# Mutating a nanobody against an SCP2 domain-containing protein

The target is an SCP2 domain-containing protein from Euteleostomi, possibly a single domain of it: MNLQMKIKEKNKASRPTKSNPPDGTAVTVVSASDHASANADGLQSDKIFEEISRCVHKTGDQLVSKVNAVFQWDIMDGGKIVAQWTLDLKTGSGEVYRGASRKPANTMFILSEHDFMELALGKIKPQKAFLIGKVKVKGNLLLSHKLETILKEYMKG

The starting binder is a nanobody of 118 residues: EVQLVESGGGLVQPGGSLRLSCAASDYPISDLDSGWYRQAPGKGREFVAAIDTDGIIYYADSVKGRFTISRDNSKNTVYLQMNSLRAEDTAVYYCAALLDISILDLYWGQGTQVTVSS

Folding the sequences together gives this model.
Amino acid sequence: MNLQMKIKEKNKASRPTKSNPPDGTAVTVVSASDHASANADGLQSDKIFEEISRCVHKTGDQLVSKVNAVFQWDIMDGGKIVAQWTLDLKTGSGEVYRGASRKPANTMFILSEHDFMELALGKIKPQKAFLIGKVKVKGNLLLSHKLETILKEYMKG
Amino acid sequence: EVQLVESGGGLVQPGGSLRLSCAASDYPISDLDSGWYRQAPGKGREFVAAIDTDGIIYYADSVKGRFTISRDNSKNTVYLQMNSLRAEDTAVYYCAALLDISILDLYWGQGTQVTVSS
């Protein structure tokens, strides 16, 4: 799937980061299904996390320096966790991996695969998704805004 | 600047009812996505219910069938009718709103305490 088209669509819908610090900003969300099994059906969100992983491999030192935090996503379907992903922007030059965070997560995002993809495609604004309960944010909400801003900048290229 | 003032909290026995009000000032409630969050001691804020500018209503699973959100544009107020209250509904209830303009900000009220105990 063309992640750069999805990123361009999302960036087109976004404004430059300013002194606008809304809580529950873009939950940059990614998913993989069946992290416990080798099922053939991958989630579309898997490709988003793979793209984030490529970004971290290229610019991880800068991302770690700017963000200095650990993030976990629980991707839901039918009330059950269907994927977990961790973005570690605190250790070394950063890492994206499947599963729950190995270190305490500073922020955790809980949302459905469907809602994750709507956010990634720019179909719903992050602040609205948070307000109407489509994404649950546990932990540091300011870090969620910081992450969204930074990923938007670095995922452009 | 949008200001939100909650009222209607209090002490109630299990199985009882309360109606929370969130009055908005300095901006029409009809132009705000708005809703209710709650925070029990030692826990994070939890989504309860919301109503968006199109009038679409959202509920947390834990409150579906017991709570009803509504909006009265003539009074510039969002309500949360809470029926069949349980001890686990004990929390500070916060009104939240999102201003739908170019620069989006979430606004929060100061909260109103709901205590469900015998």

## The site

The site centres on a helical stretch of the target, where polar Gln127 and positively charged Lys128 adjoin hydrophobic Phe130, Leu131 and Ile132. Lys125, Gly133 and Val135 lie in flanking loops. Numbering runs sequentially along each chain and follows no antibody scheme.

In the starting binder's framework, Tyr37 lies against target Phe130 and Leu131 and hydrogen-bonds to the Phe130 backbone, Trp108 meets Phe130, and Phe47 covers Ile132 and Gly133. Asp33 in CDR1 and Asp52 in CDR2 form salt bridges with target Lys128, while Ala50 and Tyr58 in CDR2 rest on Ile132. From CDR3, Leu98 contacts target Gln127 and Lys128, and Leu106 contacts Phe130 and Leu131.

All structures and binding outcomes here are computed by a model, not measured. Each step mutates the reference, the best design so far, and is compared with it.

## Step 1: Threonine in place of Ala50, methionine in place of Ala97

This pair ranks far worse than the starting design. Binder Ala50 sits against target Ile132, and Ala97 in CDR3 grazes Leu131. The model cannot place the variant reliably. Crowding by larger side chains is plausible, but either mutation could be responsible.

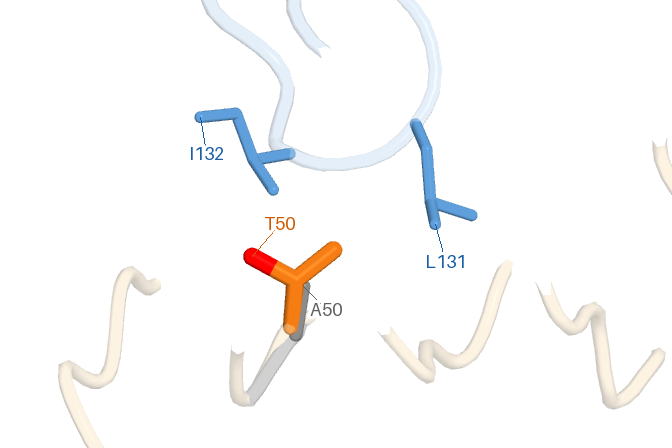
Threonine (orange) in place of binder Ala50 (gray), laid onto the earlier pose beside target Leu131 and Ile132 (blue). These views use one predicted model apiece and draw its polar contacts as dashes; some don't hold up in repeat predictions, and the text doesn't count them.

## Step 2: Arginine in place of Asp31, alanine in place of Leu104

The variant ranks better and becomes the reference. Binder position 31, in CDR1, has no stable contact before or after. In CDR3, Leu104 only brushes target Gln127, and alanine brushes Gln127 and His145 in a shifted pose. These light contacts do not explain the gain.

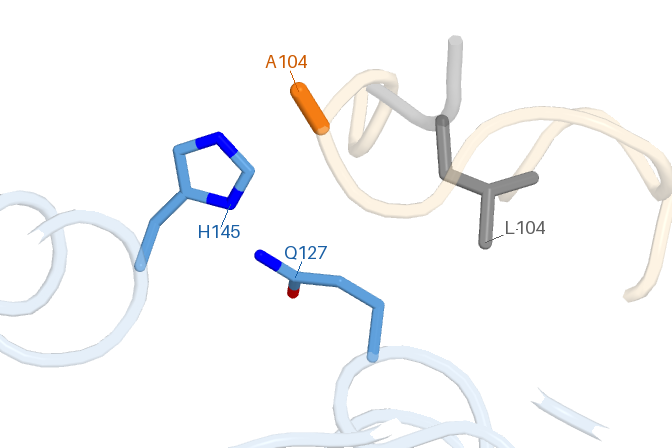
Alanine in place of Leu104 near target Gln127 and His145, with the old binder laid onto the new pose.

## Step 3: Tryptophan in place of Thr53, histidine in place of Ile103

By the model, this design is less likely to bind. Binder Ile103 in CDR3 makes a backbone hydrogen bond to target Gln127 and leans on His145; histidine keeps neither contact as the pose moves. That loss may matter, although position 53 in CDR2, without a lasting contact in either form, could also contribute.

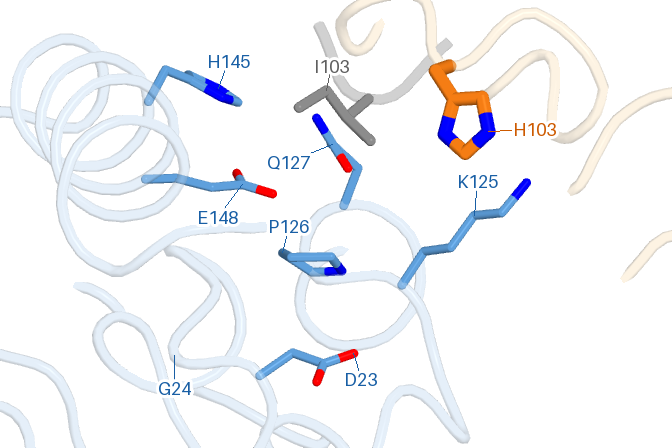
Histidine in place of Ile103, with target residues including Lys125, Gln127 and His145.

## Step 4: Arginine in place of Asp52, tyrosine in place of Gly55

These CDR2 mutations rank worse. Asp52 pairs with target Lys128, whereas arginine brings a second positive charge against that lysine. The pose shifts, and binder Asp33 loses its packing on Lys128. Repulsion is the likely cause, since neither residue at 55 engages the target, but the mutations are not separated.

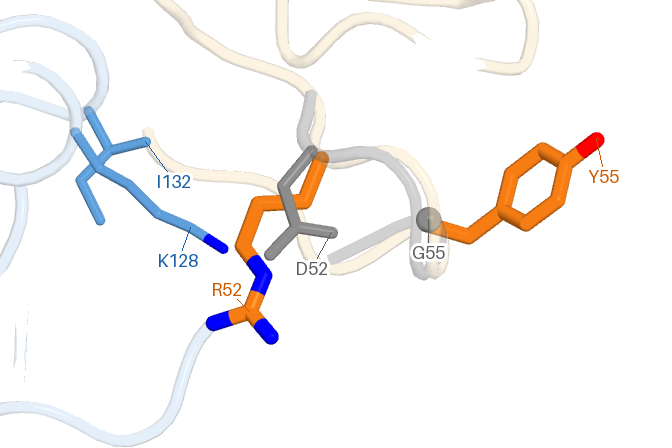
Arginine in place of Asp52 and tyrosine in place of Gly55 near target Lys128 and Ile132, with the old binder laid onto the new pose.

## Step 5: Glycine in place of Ala96

Removing one methyl group makes the design rank far worse. Both residues, at the base of CDR3, only skim target Leu131, yet the binder adopts a different pose. The contacts offer little explanation; glycine's flexibility may unsettle the loop.

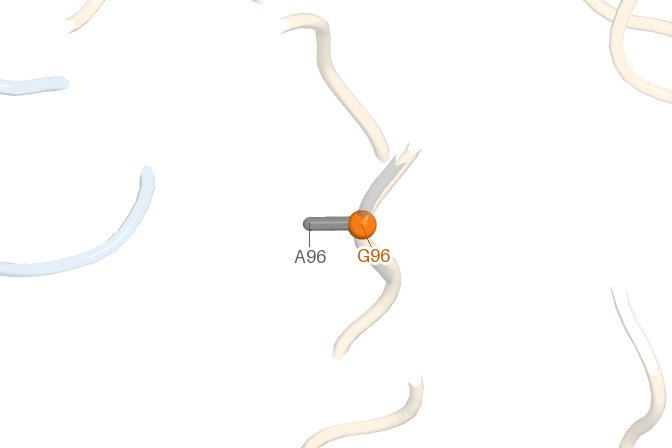
Glycine in place of Ala96, with the old binder laid onto the new pose and no target residue near enough to draw.

## Step 6: Leucine in place of both Ile57 and Tyr59

The ranking is essentially unchanged, and the reference stays. Neither CDR2 position holds a steady contact before or after. A shift in pose brings binder Phe47 onto target Leu131, without evident benefit.

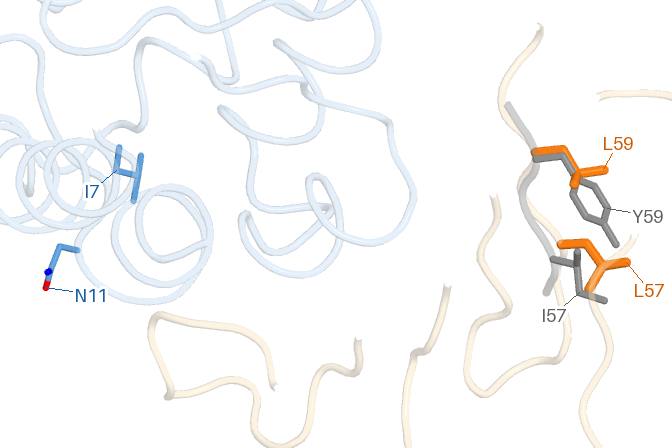
Leucine in place of Ile57 and Tyr59, with target Ile7 and Asn11.

## Step 7: Lysine in place of Ala50, threonine in place of Tyr59, methionine in place of Leu106

The model finds this variant far less likely to bind and gives it no dependable pose. In the reference, Ala50 meets target Ile132, Leu106 covers Phe130 and Leu131, and Tyr59 has no steady partner. A long, charged lysine seems ill suited to hydrophobic Ile132, though the other mutations may share the cost.

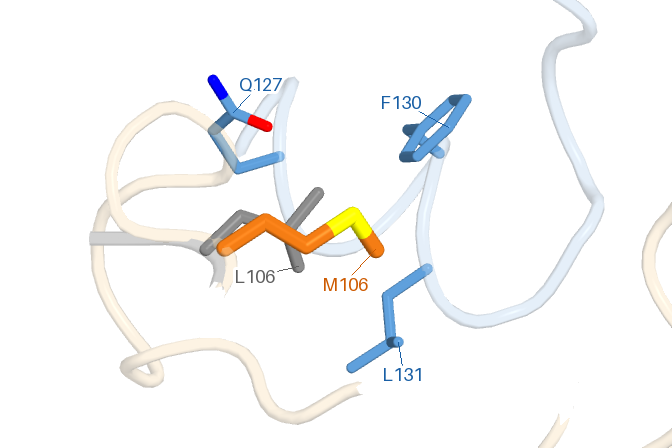
Methionine in place of Leu106, laid onto the earlier pose beside target Gln127, Phe130 and Leu131.

## Step 8: Leucine in place of Ile56

This mutation ranks about level with the reference and is not kept. Neither isomer at this CDR2 position makes a lasting contact. Binder Phe47 again reaches target Leu131 as the pose shifts, suggesting that this contact alone is worth little.

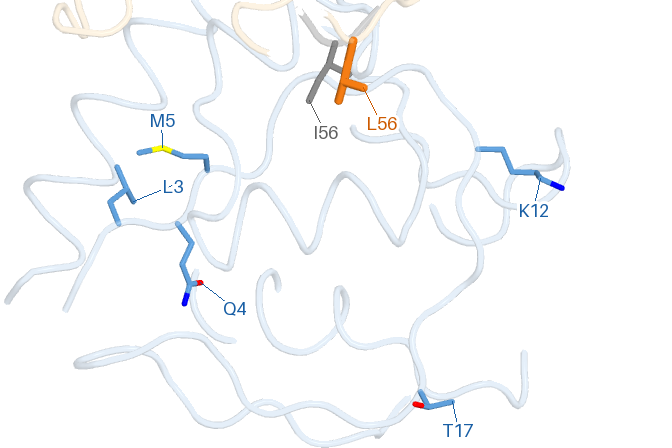
Leucine in place of Ile56, with target Leu3, Gln4, Met5, Lys12 and Thr17.

## Step 9: Lysine in place of Tyr58, tryptophan in place of Leu98

Together these rank far worse, and the pose becomes uncertain. Binder Tyr58 offers target Ile132 an aromatic face, and Leu98 fits against Gln127 and Lys128. Lysine removes that face and tryptophan demands more room, so either could disrupt the fit.

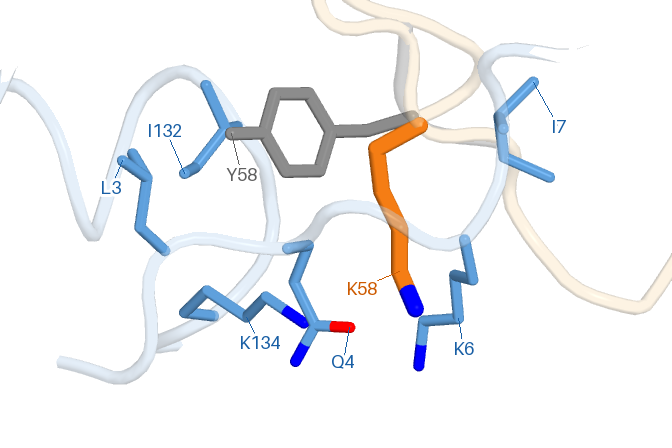
Lysine in place of Tyr58, laid onto the earlier pose among target residues including Ile132 and Lys134.

## Step 10: Histidine in place of Tyr59, glutamate in place of Asp100, phenylalanine in place of Ile103

Predicted binding is about as likely as before, so the reference stands. Binder position 59 remains without a partner, and in CDR3 glutamate preserves the backbone hydrogen bond from position 100 to target Lys125. Phenylalanine merely grazes target Gln127, giving up the hydrogen bond and His145 packing of Ile103. Those contacts thus seem dispensable here, which weakens them as an explanation for step 3.

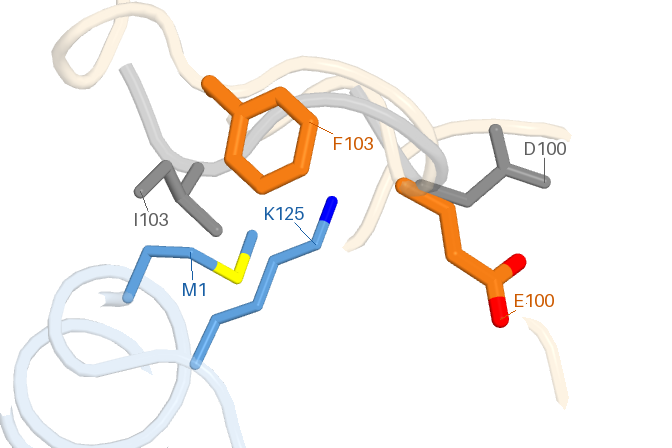
Phenylalanine in place of Ile103 and glutamate in place of Asp100, with target Met1 and Lys125 and the old binder laid onto the new pose.

## Step 11: Methionine in place of Leu106

On its own, this mutation ranks worse. Methionine still lies against target Phe130 and Leu131, in a shifted pose. With the partners unchanged, the difference may be one of shape, branched leucine fitting better than a flexible chain.

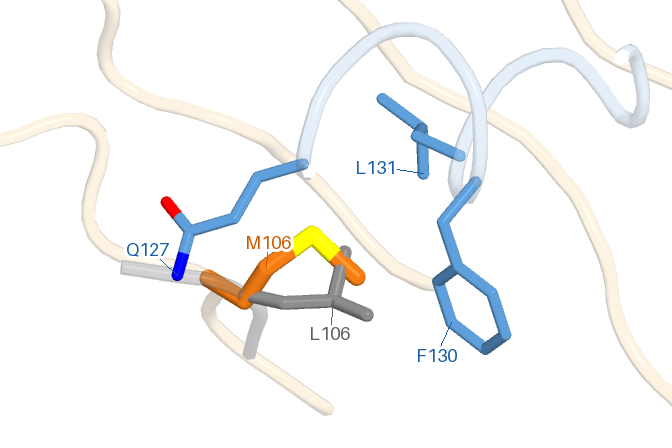
Methionine in place of Leu106, with target Gln127, Phe130 and Leu131.

## Step 12: Isoleucine in place of Ala50

The design ranks far worse, and the model settles on no reliable pose. Isoleucine matches target Ile132 in hydrophobicity, so size is the probable obstacle. A space with room for little more than a methyl group would also fit the results with threonine and lysine.

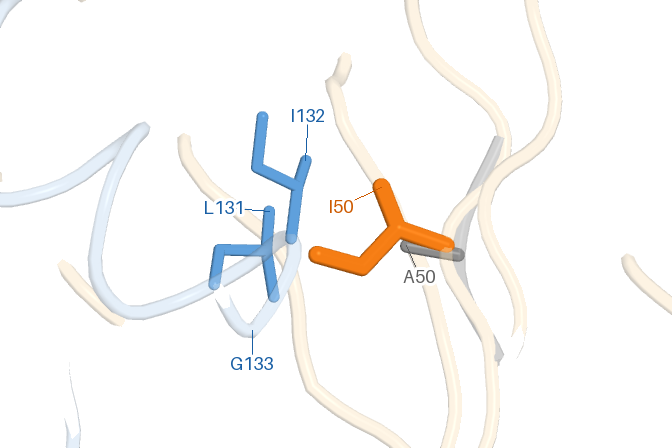
Isoleucine in place of Ala50, laid onto the earlier pose beside target Leu131, Ile132 and Gly133.

## Step 13: Tyrosine in place of Asp33

Binding becomes far less likely, by the model. Binder Asp33 lies against target Lys128, while the variant cannot be positioned with confidence. Tyrosine both removes a complementary charge and adds a bulky ring, and either may account for the drop.

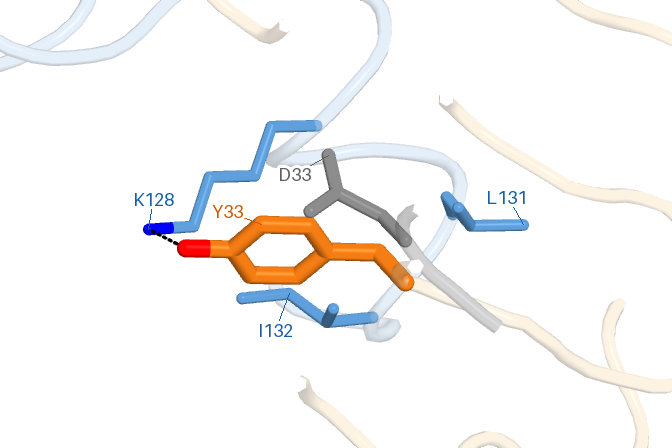
Tyrosine in place of Asp33, with target Lys128, Leu131 and Ile132.

## Step 14: Threonine in place of Ile56, leucine in place of Ile57, glycine in place of Ser102

This combination ranks better and is carried forward. The two CDR2 positions still lack stable contacts, while Gly102 in CDR3 lightly touches target Lys125, as serine did not. In the shifted pose, binder Asp100 gains packing against Lys125, Ala104 against Gln127, and Phe47 against Leu131. Glycine may let CDR3 settle closer, but no single mutation can be credited.

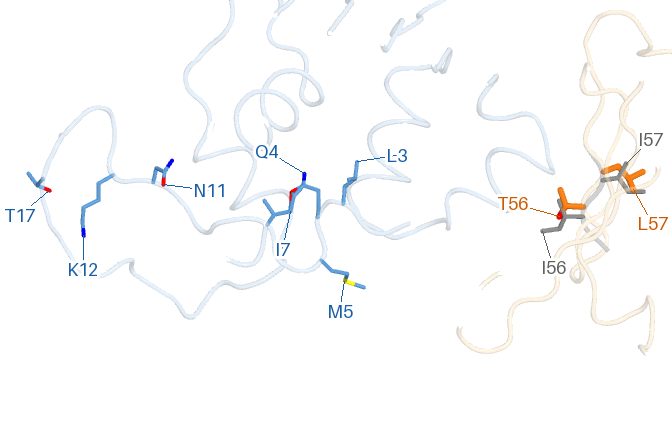
Threonine in place of Ile56 and leucine in place of Ile57, with target residues including Met5, Ile7 and Asn11.

## Step 15: Isoleucine in place of Ala96

The mutant ranks better and takes over as the reference. Where alanine hardly reaches target Leu131, isoleucine packs against both Phe130 and Leu131. As the pose adjusts, binder Asp33 and Ala50 gain contact with Leu131, Tyr37 loses it, and Leu106 reaches Gln127. The order of glycine, alanine and isoleucine suggests a hydrophobic space that rewards filling.

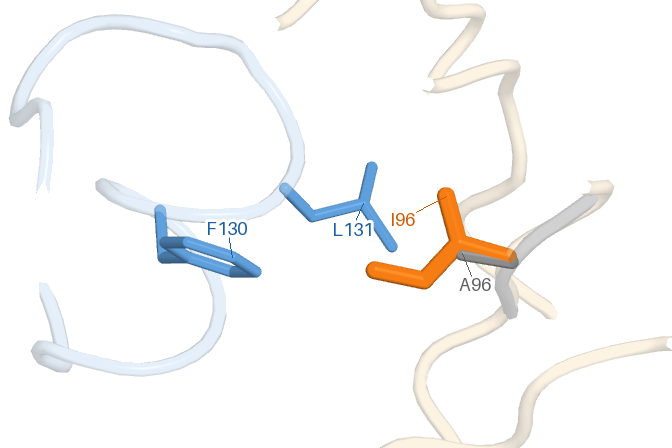
Isoleucine in place of Ala96 beside target Phe130 and Leu131, with the old binder laid onto the new pose.

## Step 16: Alanine in place of Ile96, leucine in place of Ala104, isoleucine in place of Asp105

These CDR3 mutations rank far worse. Ala96 again only skims target Leu131, and binder Asp33, Phe47 and Ala50 lose their packing on it as the pose moves. Leu104 contacts target Lys125 as well as Gln127, and position 105 has no steady partner in either form. Losing Ile96 probably explains part of the fall, though the other mutations may add to it.

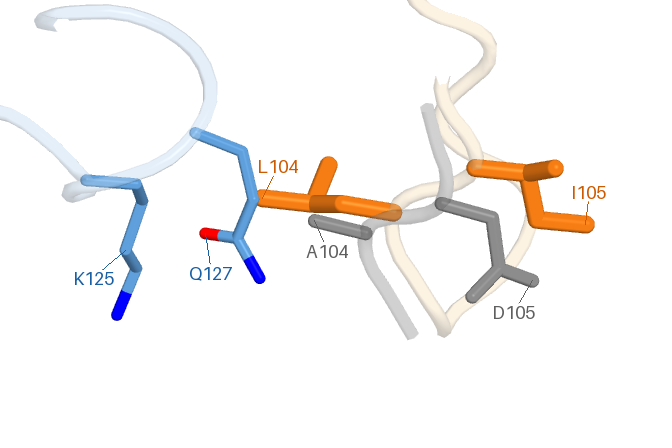
Leucine in place of Ala104 and isoleucine in place of Asp105, with target Lys125 and Gln127.

## The resulting design

The best design comes from step 15: EVQLVESGGGLVQPGGSLRLSCAASDYPISRLDSGWYRQAPGKGREFVAAIDTDGTLYYADSVKGRFTISRDNSKNTVYLQMNSLRAEDTAVYYCIALLDIGIADLYWGQGTQVTVSS

It carries Arg31, Thr56, Leu57, Ile96, Gly102 and Ala104. It ranks far better than the start, and its interface is predicted with confidence.

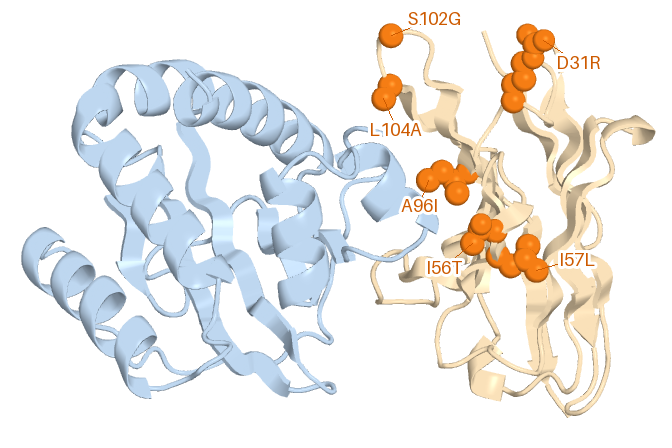
The whole final complex, with the target pale blue, the binder pale orange and side chains that differ from the start as orange spheres.

## What this target wants from a binder

The predictions favor a closely fitted hydrophobic surface over target Phe130, Leu131 and Ile132: isoleucine at binder position 96, leucine rather than methionine at 106, and a small alanine at 50. Binder Tyr37, Phe47 and Trp108 supply aromatic contacts that no step tests. Tyr58 and Leu98, tested only together, appear worth keeping.

They also favor acidic side chains facing the target's lysines. In the final model, binder Asp33 and Asp52 form salt bridges with Lys128, and Asp100 with Lys125. Small residues at binder positions 102 and 104 accompany gains, though only in combinations, while 56, 57 and 59 tolerate some variation.

The model disfavors bulk at binder position 50, glycine at 96, tyrosine at 33 and, probably, positive charge beside target Lys128.